# Substitutions in a nanobody against an HPt domain

The surface this nanobody covers is mostly helical, with nonpolar side chains bordered by acidic and polar ones. It belongs to an HPt domain-containing protein from Alphaproteobacteria. All structures and outcomes here are computed rather than measured, so every effect on binding is a prediction.

Target sequence: MSTGPGSGGGAVDFDHLETYCAGDMQVVTDVLVVFREQAQAWAERLADPGEGGPSEGWRDLAHTIKGAARGIGALALGEAADRAEHGAPSDLAAVRAELDAAVAEVEGYLTRIGGG

Starting nanobody: QVQLVETGGGLVQAGGSLRLSCAASGSISGILRMGWFRQAPGKEREFVATIEWLLGTTYYADSVKGRFTISRDNGKNMVYLQMHSLKPEDTAIYYCAARSVDFADGLTLTDYWGQGTQVTVSS

Modelled complex:
């Protein structure tokens, strides 16, 4: 049993988003479904580690991912995106890894609240 | 910024049918849901129907259940309201509405409205 804030699944603190939405679970669900859809597009724009360079405009992309991550409570993703925004293209690999982790947590959460 | 444009309003006899369309443009990637509201002369705007944009779940006001159907065309960013068994009480300006999230500003939720389309049901 978790007794600490943000310890439930690691990558996303869903209590943060639920509080922001004043407990309106329809809004929470809508936001997370849109996040998941946009995350697929973001992943395509991020360069695959070990392949060619990232798409043009990667700093703006990092900025957008940072805002989304902080909004839904994905702190590690937010930190990776912040580093990339102020760093170099080599920082995008960490953004991609944290994005994948956040998406996996979101998918699990959506299954849990919709399947129960 | 999201822009919403309604079409399809008009004059129809009681018992008739009409289909309203709403085209969304602009910053549409963050749309969470779209829907329809209506306002009769001298009355407050009232909820008619909404659809969750990606999941497709629909919700209706009791006064239109079984008569109206909301649907979407994901490929064209269009929402439709199919109206059957129209009554004079359905006479109103019908407004398309959208709720959107902007992730670049953190997590900002904004409601957008079209300019409305007149539906008149004659007896």
């Amino acid at each position: 049993m978790s007794t600490g804030p943000g310890s439930g699944g690691g990558a996303v603190d869903f209590d943060h988003l639920e509080t922001y939405c004043a407990g309106d679970m329809q809004v929470v669900t809508d936001v997370l479904v849109v996040f998941r859809e946009q995350a697929q597009a973001w992943a395509e724009r991020l360069a695959d580690p070990g392949e060619g360079g990232p798409s043009e405009g990667w700093r703006d992309l990092a900025h957008t991912i940072k805002g989304a991550a902080r909004g839904i409570g994905a702190l590690a993703l937010g930190e990776a995106a912040d580093r990339a925004e102020h760093g170099a293209p080599s920082d995008l690999a960490a953004v991609r890894a944290e994005l994948d982790a956040a998406v996996a947590e979101v998918e699990g959460y959506l299954t849990r609240i919709g399947g129960g | 910024q999201v822009q919403l444009v309604e079409t399809g309003g008009g004059l129809v006899q009681a018992g008739g049918s009409l289909r309203l369309s709403c085209a969304a443009s602009g910053s549409i990637s963050g749309i969470l849901r779209m829907g329809w509201f209506r306002q009769a002369p001298g009355k407050e705007r009232e909820f008619v129907a909404t659809i969750e944009w990606l999941l497709g779940t629909t919700y209706y006001a009791d006064s239109v259940k079984g008569r109206f159907t909301i649907s979407r065309d994901n490929g064209k960013n269009m929402v439709y309201l199919q109206m059957h068994s129209l009554k004079p009480e359905d006479t109103a300006i019908y407004y398309c509405a959208a709720r959107s999230v902007d992730f670049a500003d953190g997590l900002t939720l904004t409601d957008y409205w079209g300019q409305g389309t007149q539906v008149t049901v004659s007896s």

Numbering runs sequentially along each chain and follows no antibody scheme. Each step alters the parent, meaning the best design so far. Substituted residues are always the binder's, and the residues they touch are the target's.

## 1. Gly106 to Lys and Leu109 to Lys

In CDR3, Gly106 grazes Gly67 and Ala68, while Leu109 grazes Tyr20, Val27 and Val31. With lysine at both positions, is predicted binding tightened or loosened?

Greatly loosened, by the look of it, and the parent stays. The variant has no reliable pose. Long, charged side chains may suit these largely nonpolar surroundings poorly, though either could be responsible.

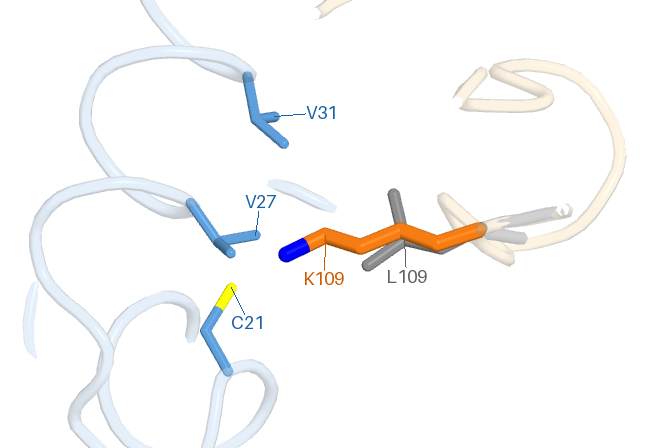
Leu109 to Lys, laid onto the parent's pose near target Cys21, Val27 and Val31, with the old side chain gray, the new one orange and target residues blue. These views use one predicted model apiece and draw its polar contacts as dashes; some don't hold up in repeat predictions, and the text doesn't count them.

## 2. Glu52 to Asp and Leu107 to Tyr

Glu52 in CDR2 lies near the similarly charged Asp30. Leu107 in CDR3 rests against Tyr20 and Gly71, and its backbone hydrogen-bonds to Tyr20. Would aspartate and tyrosine here be worth keeping?

No, predicted binding declines sharply, and the pair is dropped. No trustworthy pose emerges. Aspartate retains the negative charge, and tyrosine may be too bulky beside Gly71, but their effects cannot be separated.

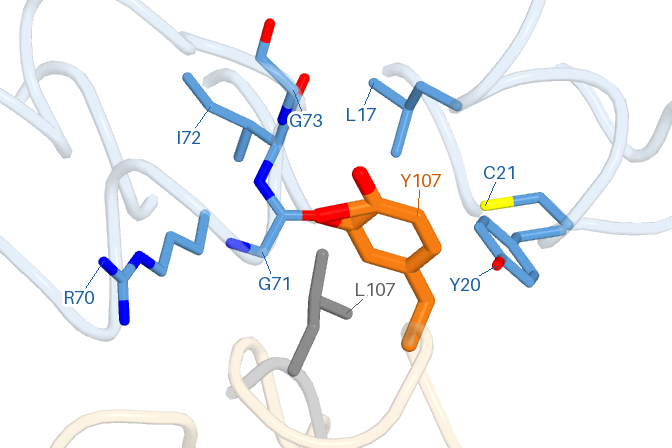
Leu107 to Tyr, with target residues including Leu17, Tyr20 and Gly71.

## 3. Leu32 to Met

Leu32 in CDR1 lies against Asp30, Val31 and Val34. Is modelled binding gained or reduced with methionine?

Gained, by a wide margin, and this variant becomes the parent. Met32 touches the same residues, so the contacts alone do not explain the gain. Its flexible, unbranched chain may fit the helix surface more comfortably.

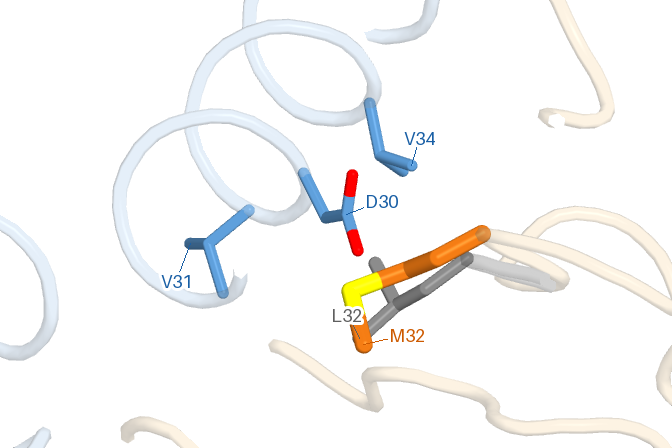
Leu32 to Met beside target Asp30, Val31 and Val34.

## 4. Glu52 to Arg and Leu107 to Met

Glu52 still faces Asp30, and Leu107 still meets Tyr20 and Gly71. Is a variant with arginine and methionine here predicted to bind worse than the parent?

No, it is predicted to bind better, and both substitutions carry forward. Arg52 forms a salt bridge with Asp30 and a hydrogen bond to the backbone of Gly115. Met107 keeps leucine's contacts and also reaches Leu17, while the binder's Leu55 picks up Gly116. Turning repulsion into attraction and extending the nonpolar contact could both help, so neither earns sole credit.

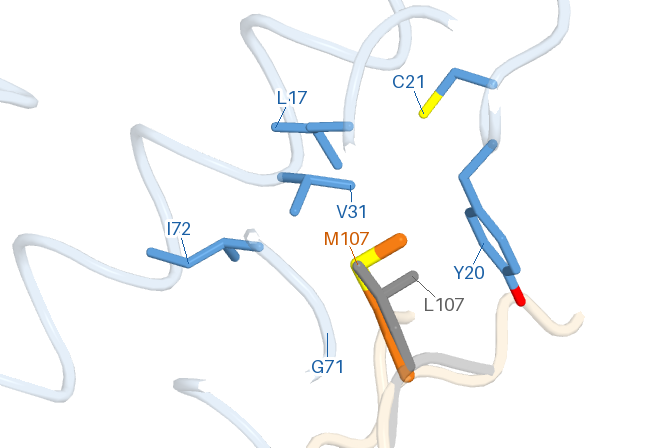
Leu107 to Met, with target residues including Leu17, Tyr20 and Gly71.

## 5. Gly30 to Asp and Met32 to Asn

In CDR1, Gly30 brushes Val34 and Gln38, and Met32 covers the target's Asp30, Val31 and Val34. Is predicted binding increased, decreased or unchanged by this pair?

Decreased, severely, so the parent stands. The variant cannot be placed with confidence. Asparagine probably covers the valines poorly, and replacing glycine may strain the loop or add charge to an already acidic area.

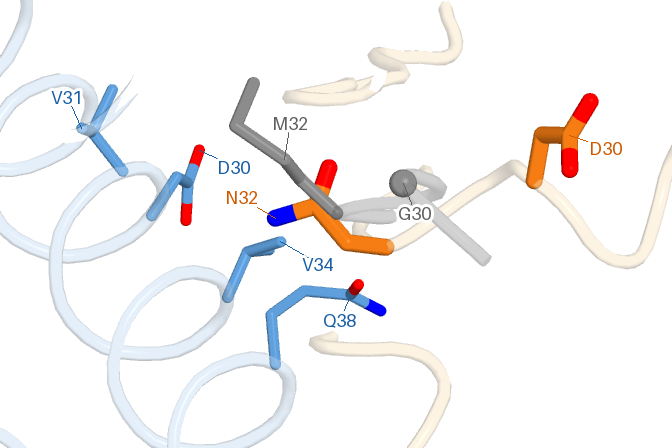
Met32 to Asn and Gly30 to Asp near target Asp30, Val31, Val34 and Gln38.

## 6. Leu55 to Phe

Leu55 in CDR2 touches Val33 and Gly116. What verdict would you give phenylalanine?

Unfavorable: predicted binding goes down, and leucine stays. Phe55 meets Thr29, Val33 and Gly115. The binder gains contacts with Gln26, but its Met32 leaves Val34 and its Arg52 loses the bond to Gly115. The larger ring may nudge its neighbors out of place.

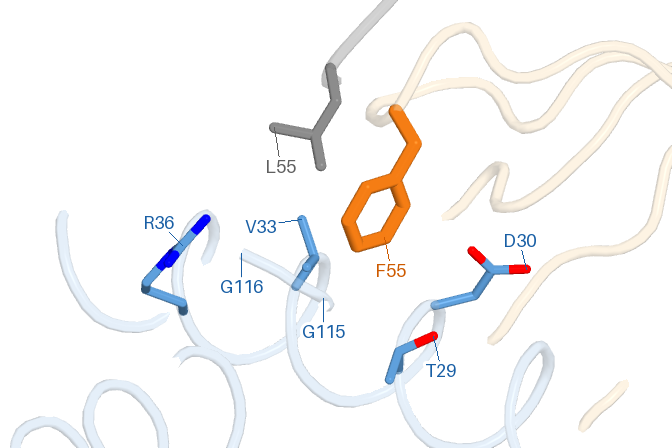
Leu55 to Phe, with target residues including Thr29, Val33, Gly115 and Gly116.

## 7. Arg52 to Lys

Arg52 pairs with Asp30 and hydrogen-bonds to the Gly115 backbone. Does lysine tighten or loosen modelled binding?

It appears to loosen it, so arginine remains. Lys52 keeps the salt bridge but bonds to Gln26 in place of Gly115, and the binder's Leu55 loses Gly116. Charge alone seems insufficient: arginine's broad guanidinium group may be better at engaging the helix and the target's tail together.

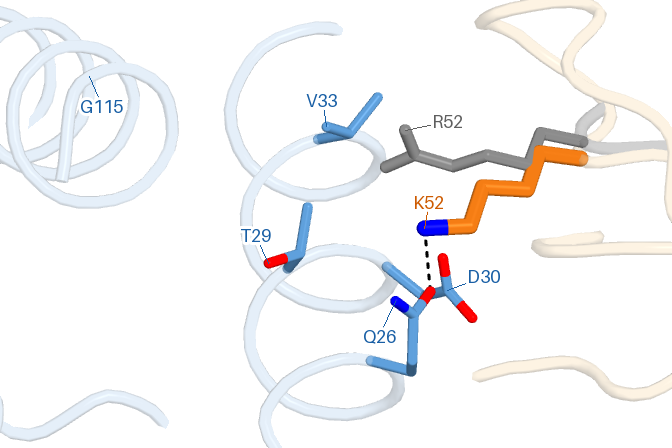
Arg52 to Lys, with target residues including Gln26, Asp30 and Gly115.

## 8. Ser29 to Pro and Leu109 to Lys

Ser29 in CDR1 makes a backbone hydrogen bond to Gln38, and Leu109 lightly touches Val27 and Val31. Would proline and lysine be worth adopting?

No, computed binding falls steeply, and neither is kept. Pro29 only brushes Gln38, and Lys109 only brushes Val27. The binder's contacts with Gly115 and Gly116 also disappear. Proline has no backbone NH and restricts the loop, which could cost the bond, but lysine may share the blame.

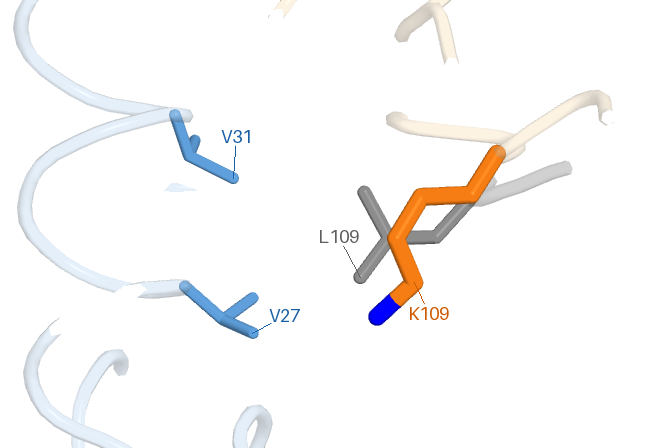
Leu109 to Lys near target Val27 and Val31.

## 9. Arg33 to Ser and Gly106 to Glu

Arg33 in CDR1 leans on Asp30 and forms a salt bridge with it. Gly106 skims Gly67, Ala68 and Gly71. Do serine and glutamate bring a predicted gain or a reduction?

A reduction, so the parent is retained. Neither new residue holds a steady contact, although the binder's Asp105 gains a hydrogen bond to His63. The missing salt bridge is a plausible cause, but glutamate's contribution is unresolved.

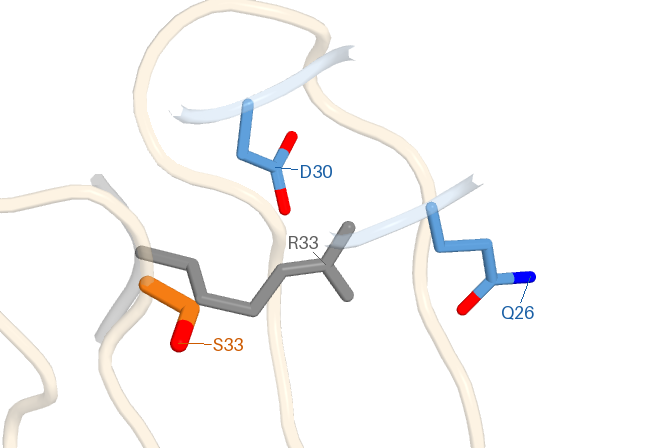
Arg33 to Ser near target Gln26 and Asp30.

## 10. Phe103 to Tyr

Phe103 in CDR3 nestles among Val31, Val34, Phe35, Gln38, Trp42 and Ala68. Is the tyrosine variant expected to bind worse than the parent?

Yes, far worse in the model, and it is set aside. Tyr103 keeps Gln38, Trp42 and Ala68 but loses Val31, Val34 and Phe35. The added hydroxyl probably needs room and a polar partner, preventing the ring from seating as before in this mostly nonpolar pocket.

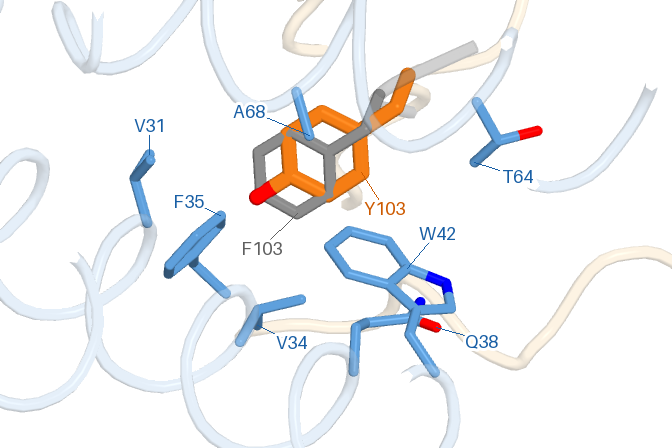
Phe103 to Tyr, with target residues including Val31, Phe35, Gln38 and Trp42.

## 11. Phe103 to Leu

The parent's Phe103 spans the pocket from Val31 to Trp42. Would you class predicted binding with leucine as increased, decreased or unchanged?

Decreased, by a large amount, so phenylalanine stays. Leu103 touches Val34, Phe35 and Ala68 and adds a backbone hydrogen bond with Ala68, but misses Val31, Gln38 and Trp42. A smaller nonpolar side chain apparently leaves part of the pocket unfilled.

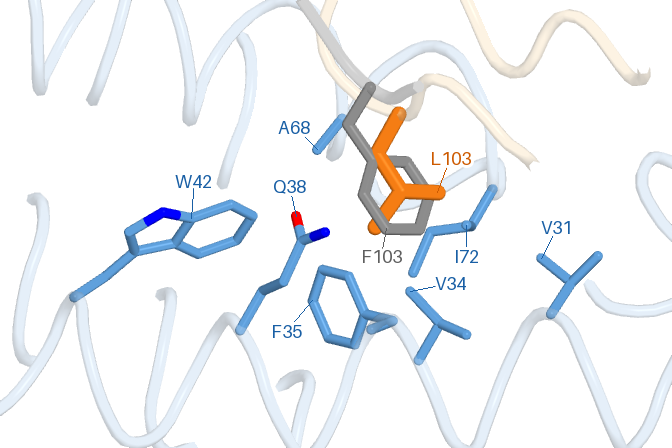
Phe103 to Leu, with target residues including Val34, Phe35, Trp42 and Ala68.

## 12. Leu54 to Lys

Leu54 in CDR2 rests on Val33, Val34 and Glu37. What is your verdict on lysine?

Unfavorable, since modelled binding drops, and leucine is retained. Lys54 still touches the valines and forms a salt bridge with Glu37, but the binder's Met32 loses Val34 and its Leu55 loses Val33. The new ion pair may not repay the weaker nonpolar packing around it.

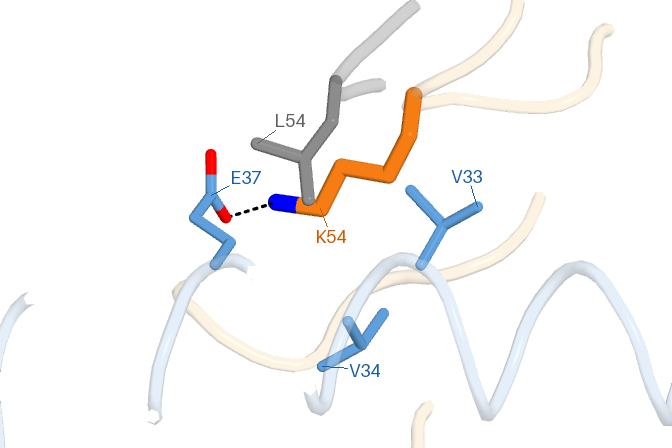
Leu54 to Lys beside target Val33, Val34 and Glu37.

## 13. Phe103 to Val

Phe103's ring contacts both Phe35 and Trp42, along with their neighbors. With valine, is predicted binding tighter or looser?

Much looser, it seems, and the parent is unchanged. Val103 touches Gln38 and Trp42 and makes a backbone bond with Ala68. The binder's Met107 trades its packing against Leu17 and Tyr20 for Phe35 and Ala68, suggesting that the loop shifts toward the space the ring has vacated.

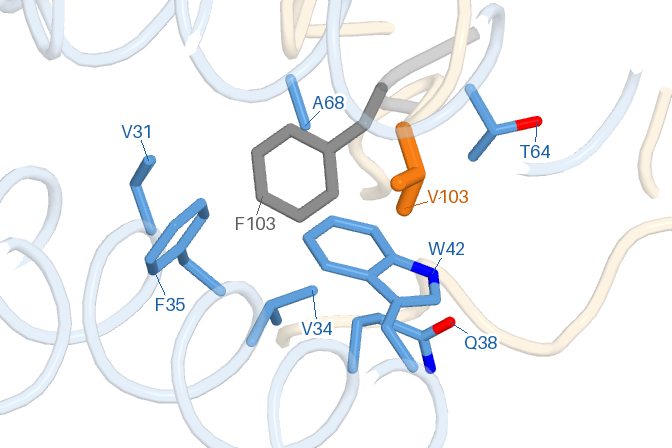
Phe103 to Val, with target residues including Phe35, Gln38, Trp42 and Ala68.

## 14. Phe103 to Trp and Ala104 to Gly

Phe103 occupies the pocket by Phe35 and Trp42, and the backbone of Ala104 hydrogen-bonds to His63. Would tryptophan and glycine be worth keeping?

No, predicted binding declines, and both are discarded. Trp103 meets Val31, Phe35, Trp42, Gly67, Ala68 and Ile72 and hydrogen-bonds to Gln38, but loses Val34. Gly104 only grazes His63 and Gly67. A large aromatic ring may preserve much of the fit, though its effect cannot be untangled from glycine's flexibility and the lost His63 bond.

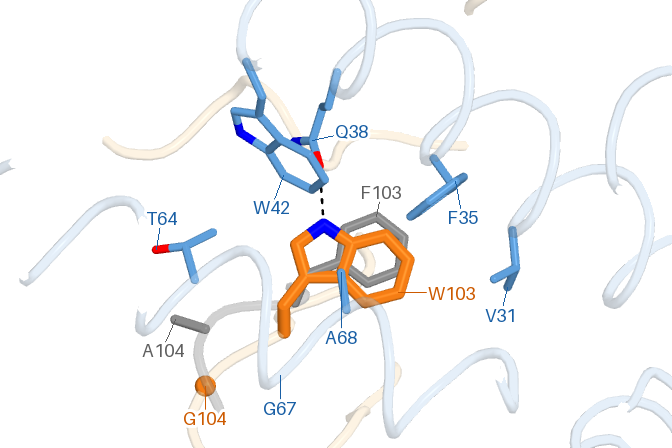
Phe103 to Trp and Ala104 to Gly, with target residues including Phe35, Gln38, Trp42 and Gly67.

## 15. Ala104 to Met and Leu109 to Arg

Ala104 bonds to His63 through its backbone, and Leu109 sits at the edge of Val27 and Val31. Is computed binding gained or reduced with methionine and arginine?

Reduced, heavily, so the parent holds. Met104 lies against Thr64 without the His63 bond, and Arg109 lies against Val27. Added bulk may displace CDR3, or a charge may be unwelcome beside the valines, as the lysine variants at 109 also suggest.

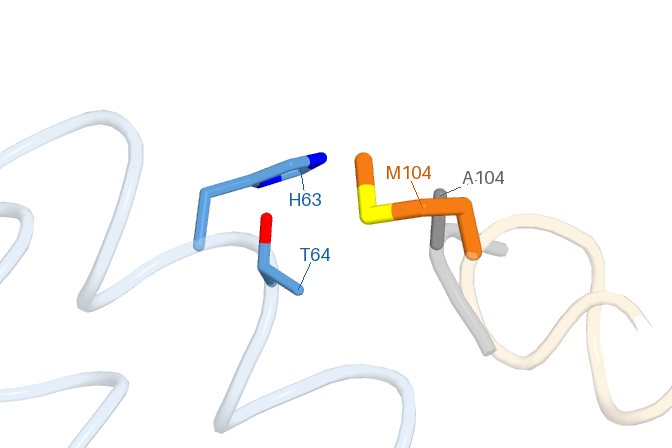
Ala104 to Met near target His63 and Thr64.

## 16. Gly30 to Pro and Ile31 to Gly

Gly30 makes glancing contact with Val34 and Gln38, and Ile31 with Val34. Is this variant predicted to bind worse than the parent?

Yes, the prediction is much worse, and it is not kept. Pro30 brushes Glu37, and Gly31 brushes Val34 and Glu37. The binder's Met32 loses Asp30, Val31 and Val34, while its Val101 moves onto Asp30 and Val31. These lightly touching positions probably shape the loop that presents Met32.

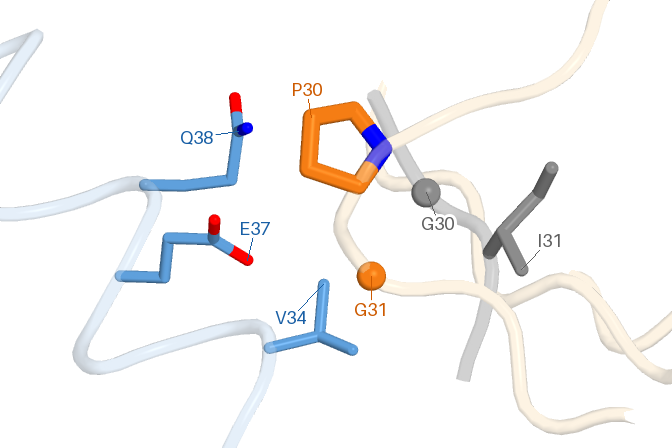
Ile31 to Gly and Gly30 to Pro near target Val34, Glu37 and Gln38.

## 17. Phe103 to Ile

Phe103 reaches Val31, Val34, Phe35, Gln38, Trp42 and Ala68. Does isoleucine leave predicted binding increased, decreased or unchanged?

Greatly decreased, so phenylalanine remains. Like leucine, Ile103 retains only Val34, Phe35 and Ala68. Branched aliphatic side chains seem unable to match the reach and flat face of the ring.

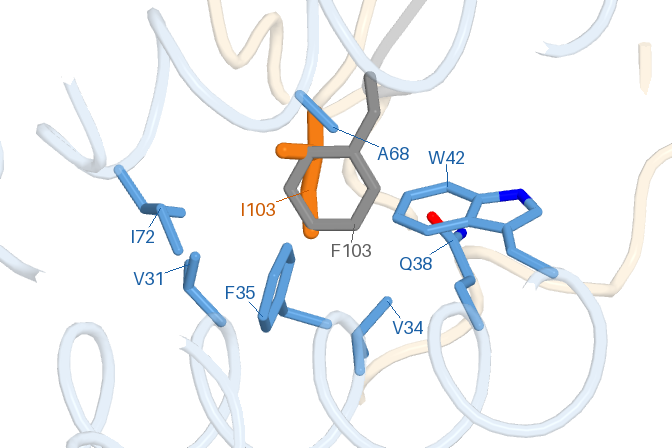
Phe103 to Ile, with target residues including Val34, Phe35, Trp42 and Ala68.

## What the target wants from a binder

The best design comes from step 4 and carries Leu32 to Met, Glu52 to Arg and Leu107 to Met. It is predicted to bind far better than the starting nanobody, with a confidently modelled interface.

Final sequence: QVQLVETGGGLVQAGGSLRLSCAASGSISGIMRMGWFRQAPGKEREFVATIRWLLGTTYYADSVKGRFTISRDNGKNMVYLQMHSLKPEDTAIYYCAARSVDFADGMTLTDYWGQGTQVTVSS

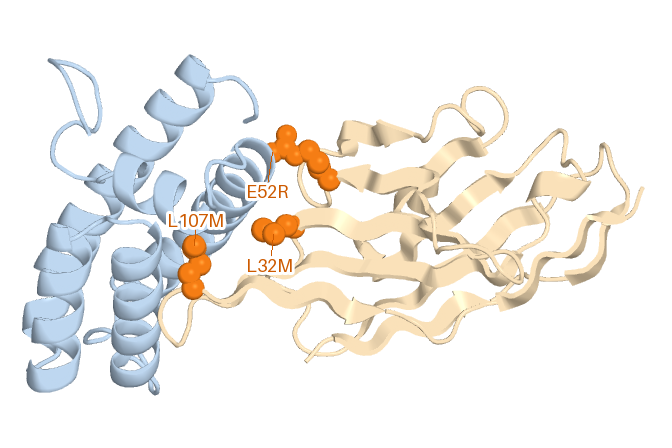
The final complex, with the target pale blue, the binder pale orange and the side chains that differ from the start as orange spheres.

The predictions favor phenylalanine at binder position 103, filling the pocket around the target's Phe35, Trp42 and Ala68. They favor nonpolar cover for the target's Val31, Val33 and Val34, supplied by the binder's Met32, Leu54, Leu55 and Val101. Methionine at 107 suits the patch of target Leu17, Tyr20 and Gly71, though it was tested only alongside Arg52.

Opposite the target's Asp30, the predictions favor arginines at binder positions 33 and 52, with arginine preferred to lysine at 52. They also favor designs that preserve the backbone hydrogen bonds from binder Ser29, Ala104 and Met107 to target Gln38, His63 and Tyr20, respectively.

They disfavor tyrosine or smaller aliphatic residues at binder position 103, lysine at 54 and phenylalanine at 55. On weaker evidence from paired substitutions, they also argue against charges at 106 and 109, asparagine at 32, and changes to the loop at positions 29 to 31.